The target was ACR COG1399, a protein from Eubacteriales, with this sequence: MNINLYDVLTVVGKEMSIETSLEQLQEDFQGEQLVLNSKEPFCVTLKCLEKNVVQIQCNLTIEAKRSCSRCLDDVMCEYPLTICRTVNVEKKEAYTDDASETDEICYIEDCTLDIDRLVLDELFTIIPMNVLCKEDCKGICKVCGTNLNKSTCNCDQTVPDPRMAVFSDIFNQFKEV

The starting design was a 68-residue minibinder: SREMYIMMIEILIEAIKRSIKHLKRLIRRLKSTSSSKSSERLIKNIKEVLKHIKINTEMIKVLIEMLQ

Structure prediction before any mutation:
Amino acid sequence: MNINLYDVLTVVGKEMSIETSLEQLQEDFQGEQLVLNSKEPFCVTLKCLEKNVVQIQCNLTIEAKRSCSRCLDDVMCEYPLTICRTVNVEKKEAYTDDASETDEICYIEDCTLDIDRLVLDELFTIIPMNVLCKEDCKGICKVCGTNLNKSTCNCDQTVPDPRMAVFSDIFNQFKEV
Amino acid sequence: SREMYIMMIEILIEAIKRSIKHLKRLIRRLKSTSSSKSSERLIKNIKEVLKHIKINTEMIKVLIEMLQ
């Protein structure tokens, strides 16, 4: 969703609110393909603080269909977001909390706010790299790929391929840390 | 096979590139926030990204040894 910022920037102190939603947004996060939706419609509030400076505020909850890091089953996640950004639209920079420095931003171009990019920029700072379907997920059998939470297998773990066994051990060791 | 190991190394390099891009985003946000709750979450996520980079680097080292 794109919002033109020209109108809110015409008068210092001007404020506007726009109701929108995110539906079926597909994005890559660290190699995982996510499908994102807002749980409910949400309002984006814009306020001109000074020349070329707008405050952007919204509160929403993102629903994400993710994959369990151990068994690969679908996991439905909810991520509440509280977004408050103060940006210079001309310079395309956001002010830090103390206003002493600015950050380059990806969600404003040509005086237009890209809501999807704004939400993703915040979302990707809060979501964990890995999720589990449950705390004690048993994962997948390394040999046959059976989901050990749903069934069992009698696979011999001793040696399917010595070279592949090295990767399995290394991967599991670092995953636990 | 030699070609398989090289392909796996290339995949891991691309994963490290994505992780570095994400790390830069997290560090940029850490510089711009003063909230202690937001900072704690950011630091936790930074540590996860660093762990991922470490694991992928170690896997590359193992694959290089297998090419010898």
């Amino acid at each position: 969703m794109n919002i033109n910022l020209y109108d809110v920037l015409t008068v210092v102190g001007k404020e506007m609110s726009i109701e929108t939603s995110l539906e079926q947004l597909q994005e890559d996060f660290q190699g995982e393909q996510l499908v994102l939706n807002s749980k409910e419609p949400f309002c984006v509030t814009l306020k001109c603080l000074e020349k070329n400076v707008v405050q952007i505020q919204c509160n929403l909850t993102i629903e994400a269909k993710r994959s369990c890091s151990r068994c690969l089953d679908d996991v439905m996640c909810e991520y509440p977001l509280t977004i408050c950004r103060t940006v210079n639209v001309e310079k395309k920079e956001a002010y830090t909390d103390d206003a002493s420095e600015t950050d380059e931003i990806c969600y404003i171009e040509d005086c237009t706010l890209d809501i999807d990019r704004l939400v993703l920029d915040e979302l990707f700072t809060i979501i964990p790299m890995n999720v589990l379907c449950k705390e004690d997920c048993k994962g997948i059998c390394k040999v046959c790929g059976t989901n050990l939470n749903k069934s069992t297998c009698n696979c011999d773990q001793t040696v399917p391929d010595p070279r592949m066994a090295v990767f399995s051990d290394i991967f599991n060791q670092f995953k636990e840390v | 096979s030699r070609e398989m190991y090289i392909m796996m190394i290339e995949i891991l390099i691309e994963a490290i590139k994505r992780s570095i891009k994400h790390l830069k985003r997290l560090i940029r946000r850490l510089k711009s926030t003063s909230s202690s709750k937001s900072s704690e979450r950011l630091i936790k996520n930074i540590k996860e990204v660093l762990k991922h980079i470490k694991i992928n680097t170690e896997m590359i080292k193992v694959l290089i040894e297998m090419l010898q």

The site on the target had several kinds of chemistry. Asp97, Asp103, Asp121 and Glu122 supplied negative charge, while the stretch from Thr125 to Asn130 and the pair Phe29 and Gln30 mixed polar groups with greasy side chains. A helical region starting at Arg163 carried the hydrophobic Val166, Phe167, Ile170 and Phe174. All structures and binding outcomes here were computed rather than measured.

Round 1 applied S19N+E48S+M66W to the starting design, which had no reliable pose from which to read contacts. In silico, affinity improved, and the variant became the incumbent, the design that subsequent edits were made on. Asn19 hydrogen-bonded to the target's Gln30, Ser48 grazed its Met129, and Trp66 lay against its Arg163 and Phe167. A broad indole ring suits both arginine and aromatic neighbours, though no single edit could be credited.

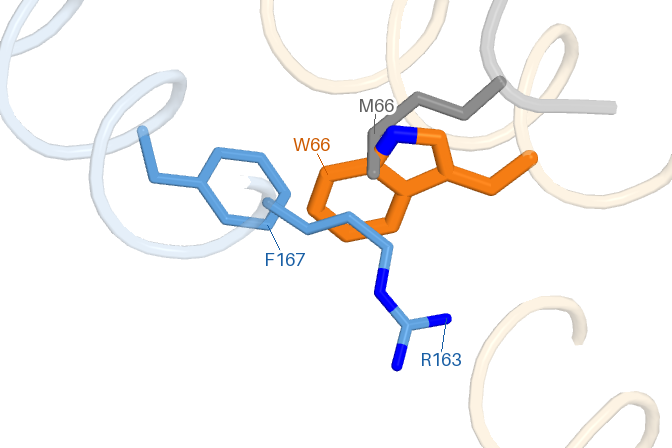
M66W beside target Arg163 and Phe167, with the old side chain gray, the new one orange and target residues blue. The close-ups each come from a single predicted structure, whose polar contacts are dashed; the text counts only contacts that most of the models share.

Round 2 tried S38Y+R41T in the binder's second helix. Ser38 had no lasting partner, and Arg41 rested on target Ile126. Binding was expected to increase greatly, and both edits were kept. Tyr38 hydrogen-bonded to target Glu122 and packed against it, Thr125 and Ile126, while Thr41 stayed on Ile126. Binder Asn45 also gained a hydrogen bond to the backbone of target Ile127. Together, the larger ring and shorter neighbour may have seated the helix better.

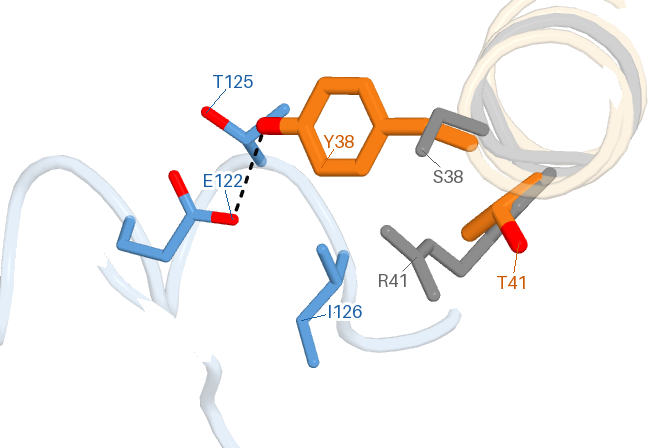
S38Y+R41T with target Glu122, Thr125 and Ile126.

In round 3, R25N+V49L replaced an arginine salt-bridged to target Asp121 and a valine touching target Met129. The change impaired predicted binding and was dropped. Leu49 still met the methionine, but Asn25 had no stable contact, making the lost charge pair a plausible cause.

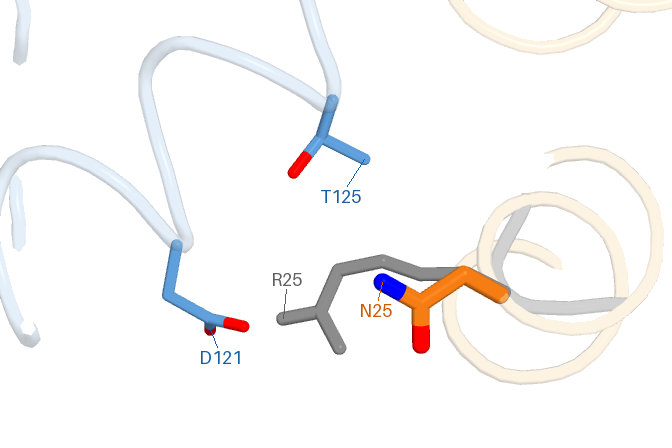
R25N with target Asp121 and Thr125.

Round 4 brought R25K+S32A+K51L. Arg25 paired with target Asp121, Ser32 touched target Thr96 and shared a backbone hydrogen bond with Asp97, and Lys51 bonded to the backbone of target Gln173. Computed affinity rose, making this the new incumbent. Lys25 kept the salt bridge and added a bond to Asp121's backbone, Ala32 preserved the serine's contacts, and Leu51 settled against target Val177. Binder Arg29 also gained a salt bridge to target Asp103, and binder Glu58 reached target Ile170. Retaining the charge while adding hydrophobic packing may have helped.

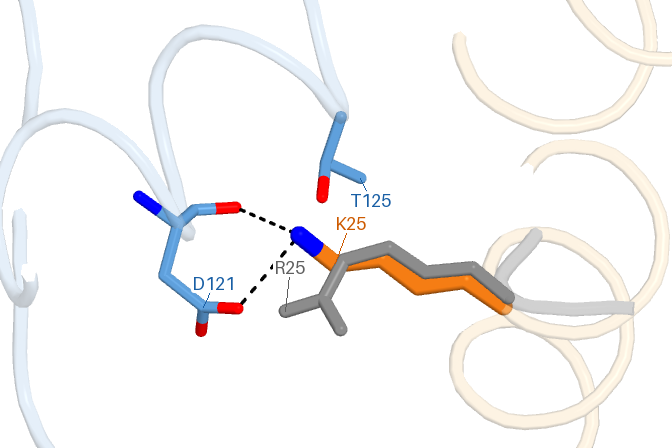
R25K with target Asp121 and Thr125.

Round 5, I13S+V62A, shrank an isoleucine with no regular target contact and a valine lying on target Val166 and Phe167. Binding was expected to stay about level, so the incumbent remained. Ser13 found no partner and Ala62 only brushed the valine's, suggesting that close packing at position 62 was dispensable.

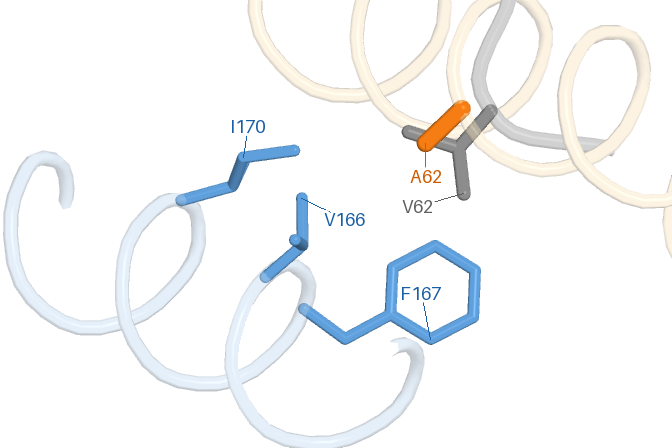
V62A with target Val166, Phe167 and Ile170.

Round 6 introduced L51R+I55M+M59L. Leu51 had touched target Val177, Ile55 target Ile170, Gln173 and Phe174, and Met59 target Phe167 and Ile170. The swap left modelled binding essentially unaltered and was not kept. Arg51 skimmed target Phe174 and Glu176, Met55 met target Phe171 and Phe174, and Leu59 retained both partners. This patch apparently accepted some exchange among similarly sized hydrophobic residues.

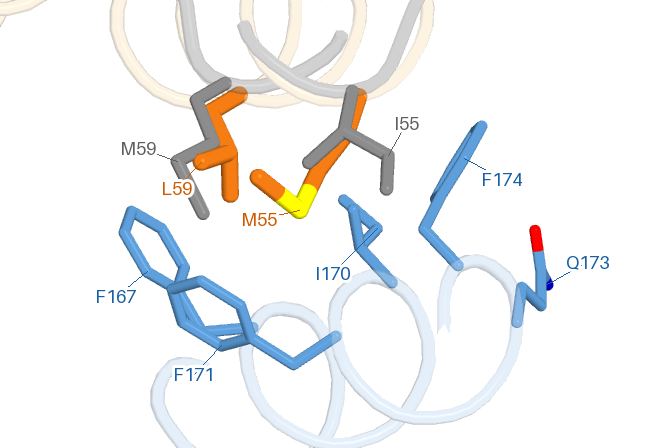
I55M+M59L with target Phe167, Ile170, Phe171, Gln173 and Phe174.

Round 7 tested N19Y+N45T+V62I. Asn19 hydrogen-bonded to target Gln30, Asn45 to the target backbone at Thr125, Ile126 and Ile127, and Val62 lay on target Val166 and Phe167. In silico, affinity fell far below the incumbent's. The pose shifted, with Tyr19 now on target Met129, Ile62 on target Phe167 and Ile170, and binder Arg18 and His22 detached from Gln30. Thr45 bonded to Ile126 and Ile127 but missed Thr125. The two asparagines may have been holding the binder in register.

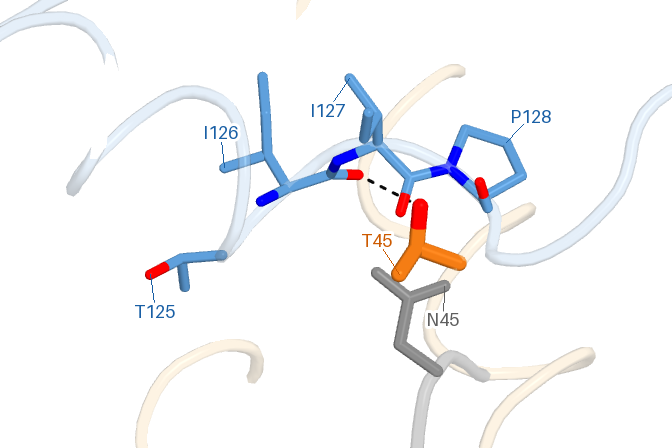
N45T with target Thr125, Ile126, Ile127 and Pro128.

Round 8 made R29Y+L51H+V62L. Binder Arg29 bridged the target's Asp103 and Asp121 and touched its Thr125, close to its like-charged Arg85. Leu51 rested on target Val177, and Val62 on target Val166 and Phe167. Binding was expected to drop sharply, and no trustworthy pose emerged. Removing Arg29's salt bridges was a likely contributor, though the other edits could have shared the blame.

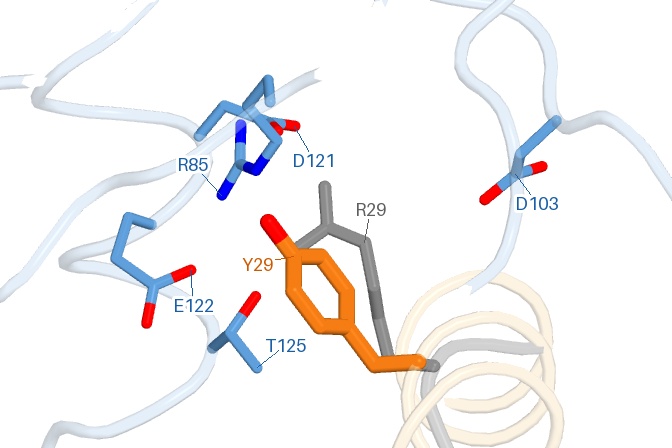
R29Y laid onto the incumbent's pose, with target Arg85, Asp103, Asp121, Glu122 and Thr125.

In round 9, N45Q+L51I+E58M altered the backbone-binding asparagine, the leucine on target Val177 and a glutamate on target Ile170. The change weakened predicted binding. Ile51 moved to target Phe174 and Met58 touched both Ile170 and Phe174, but Gln45 bonded to the target backbone only at Ile126. As with threonine earlier, asparagine's reach seemed the better match for that stretch.

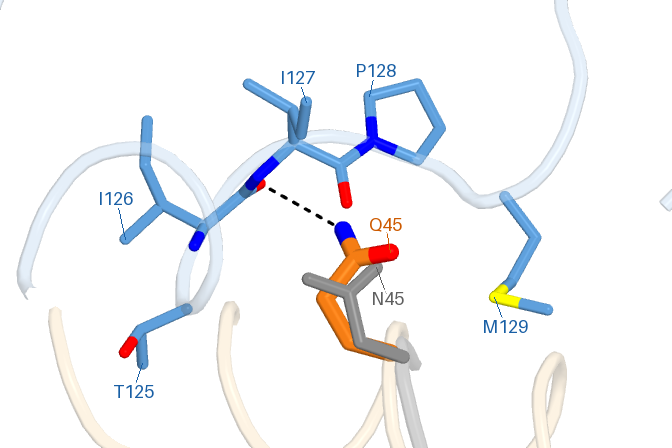
N45Q with target Thr125 through Met129.

Round 10 tried Y5D+S35D. Tyr5 had no persistent contact, and Ser35, in the binder's loop, grazed target Asp97. Computed affinity was on par with the incumbent's, and neither edit was adopted. Asp35 remained at the fringe, while Asp5 formed a salt bridge to target Arg163. The bridge between binder Arg29 and target Asp103 disappeared, perhaps offsetting that gain.

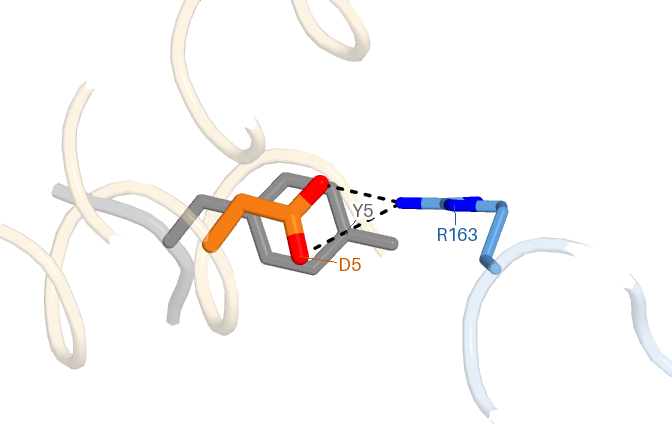
Y5D with target Arg163.

Round 11 combined K25E+R28Q+M59D. Lys25 and Arg28 paired with target Asp121 and Asp103 respectively, and Met59 covered target Phe167 and Ile170. Binding was expected to decrease steeply, and the variant could not be placed with confidence. Each edit was a chemical suspect: one set acid against acid, one removed a charge pair, and one brought a carboxylate to a greasy surface.

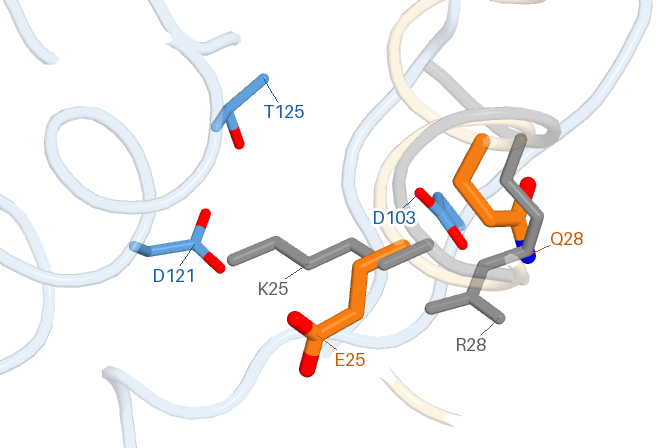
K25E+R28Q laid onto the incumbent's pose, with target Asp103, Asp121 and Thr125.

Round 12 was L12H+S35D+I55M. Leu12 lacked a steady partner, Ser35 brushed target Asp97, and Ile55 sat among target Ile170, Gln173 and Phe174. Swapped into the incumbent, these edits reduced modelled binding. His12 and Asp35 gained no contacts, Met55 held only Phe174, and binder His52 lost that ring. Since S35D and I55M had each appeared in a neutral round, His12 or the combination may have been responsible, but the contacts did not settle it.

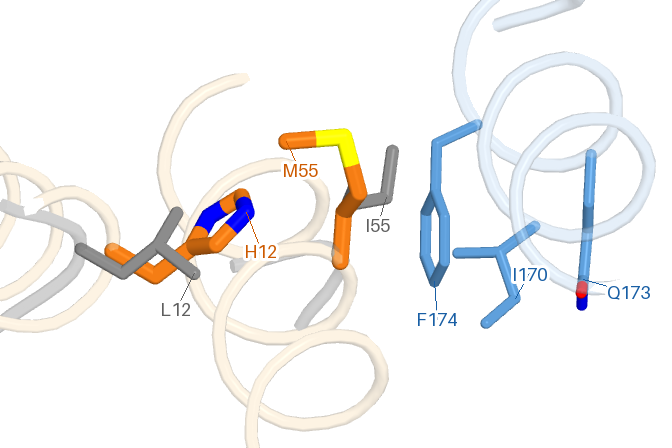
I55M+L12H with target Ile170, Gln173 and Phe174.

Round 13 applied R18L+H22R+V49I. Arg18 made a backbone hydrogen bond to target Gln30, His22 leaned on target Phe29 and Gln30, and Val49 on target Met129. In silico, affinity declined heavily. Leu18 had no stable contact, Arg22 kept Phe29 while bonding to the target backbone at Phe124 and Ile127, and Ile49 stayed on Met129. Binder Asn19 also lost its backbone bond to Gln30, so a loosened hold on that loop may have outweighed the new bonds.

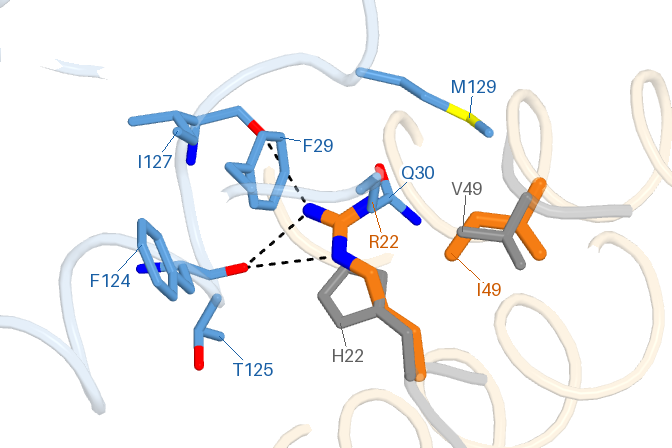
H22R+V49I with target Phe29, Gln30, Phe124, Thr125, Ile127 and Met129.

Round 14, K25E+K54I, changed the lysine paired with target Asp121 and another that just reached target Gln173. Binding was expected to be far weaker, with no dependable pose. Given how little Lys54 touched, repulsion between Glu25 and Asp121 was the likelier explanation, consistent with round 11.

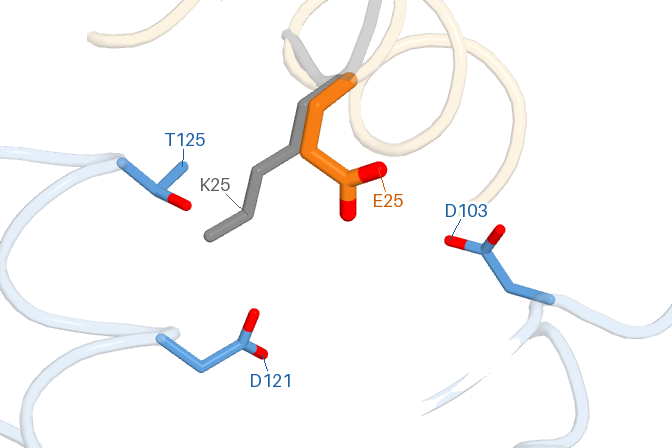
K25E laid onto the incumbent's pose, with target Asp103, Asp121 and Thr125.

Round 15 tested R29Y+L42A+V49L. Binder Arg29 bridged target Asp103 and Asp121, Leu42 lightly touched target Thr125, and Val49 met target Met129. The change severely impaired predicted binding and left the pose uncertain. Both variants carrying Tyr29 had now behaved this way, pointing to the arginine's salt bridges, although V49L had also featured in an earlier decline.

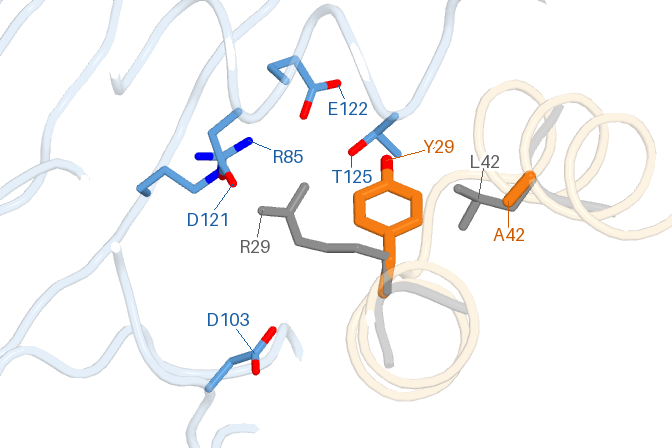
R29Y+L42A laid onto the incumbent's pose, with target Arg85, Asp103, Asp121, Glu122 and Thr125.

Round 16 made S35R+V49E+M59Y, at positions that respectively grazed the target's Asp97, touched its Met129, and covered its Phe167 and Ile170. Computed affinity dropped far below the incumbent's. All three new residues kept the same partners, though binder Asn19 lost its backbone bond to target Gln30 and binder Ile55 left target Gln173. The contacts hardly explained so large a fall. Burying a charge beside Met129 or crowding position 59 with a ring might have done it.

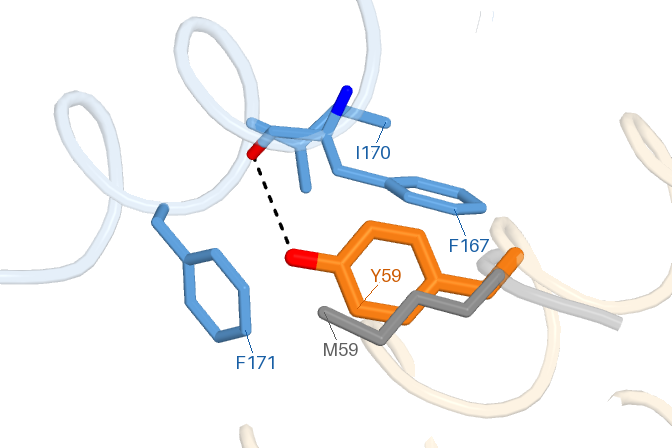
M59Y with target Phe167, Ile170 and Phe171.

The best design overall was the one from round 4, carrying S19N+R25K+S32A+S38Y+R41T+E48S+K51L+M66W. It had a confidently modelled interface and was predicted to bind far better than the start. Its sequence was: SREMYIMMIEILIEAIKRNIKHLKKLIRRLKATSSSKYSETLIKNIKSVLLHIKINTEMIKVLIEWLQ

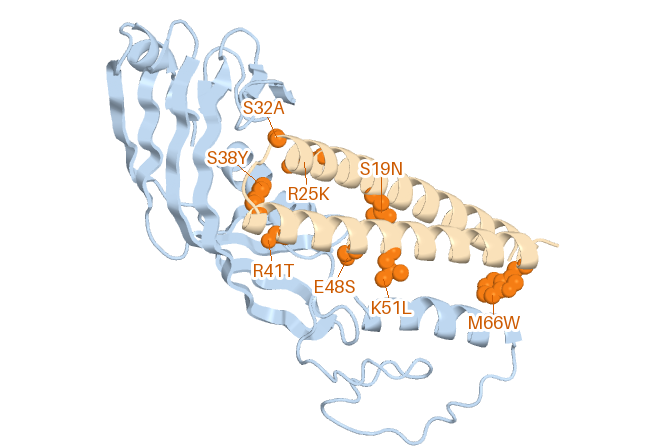
The whole final complex, with the target pale blue, the binder pale orange and side chains that differ from the start as orange spheres.

On the binder's first helix, the predictions favored positive charge facing target Asp103 and Asp121, supplied by Lys25, Arg28 and Arg29. They also favored keeping Arg18, Asn19 and His22 against the target's Gln30 loop. On the second helix, they favored Tyr38 together with Thr41 over target Ile126, and an asparagine at 45 to bond with the target backbone. Beyond that, the preferred face was largely hydrophobic: a compact Val49 on target Met129, medium-sized nonpolar side chains at 55 and 59 on the patch from target Phe167 to Phe174, and Trp66 by target Arg163.

The things to avoid, by the same predictions, were removing or reversing the charge at binder positions 25 and 29, changing the length or shape of residue 45, enlarging residue 49, and placing an acid at 49 or an acid or tyrosine at 59. Because every edit came with others, these preferences remain inferences from combinations.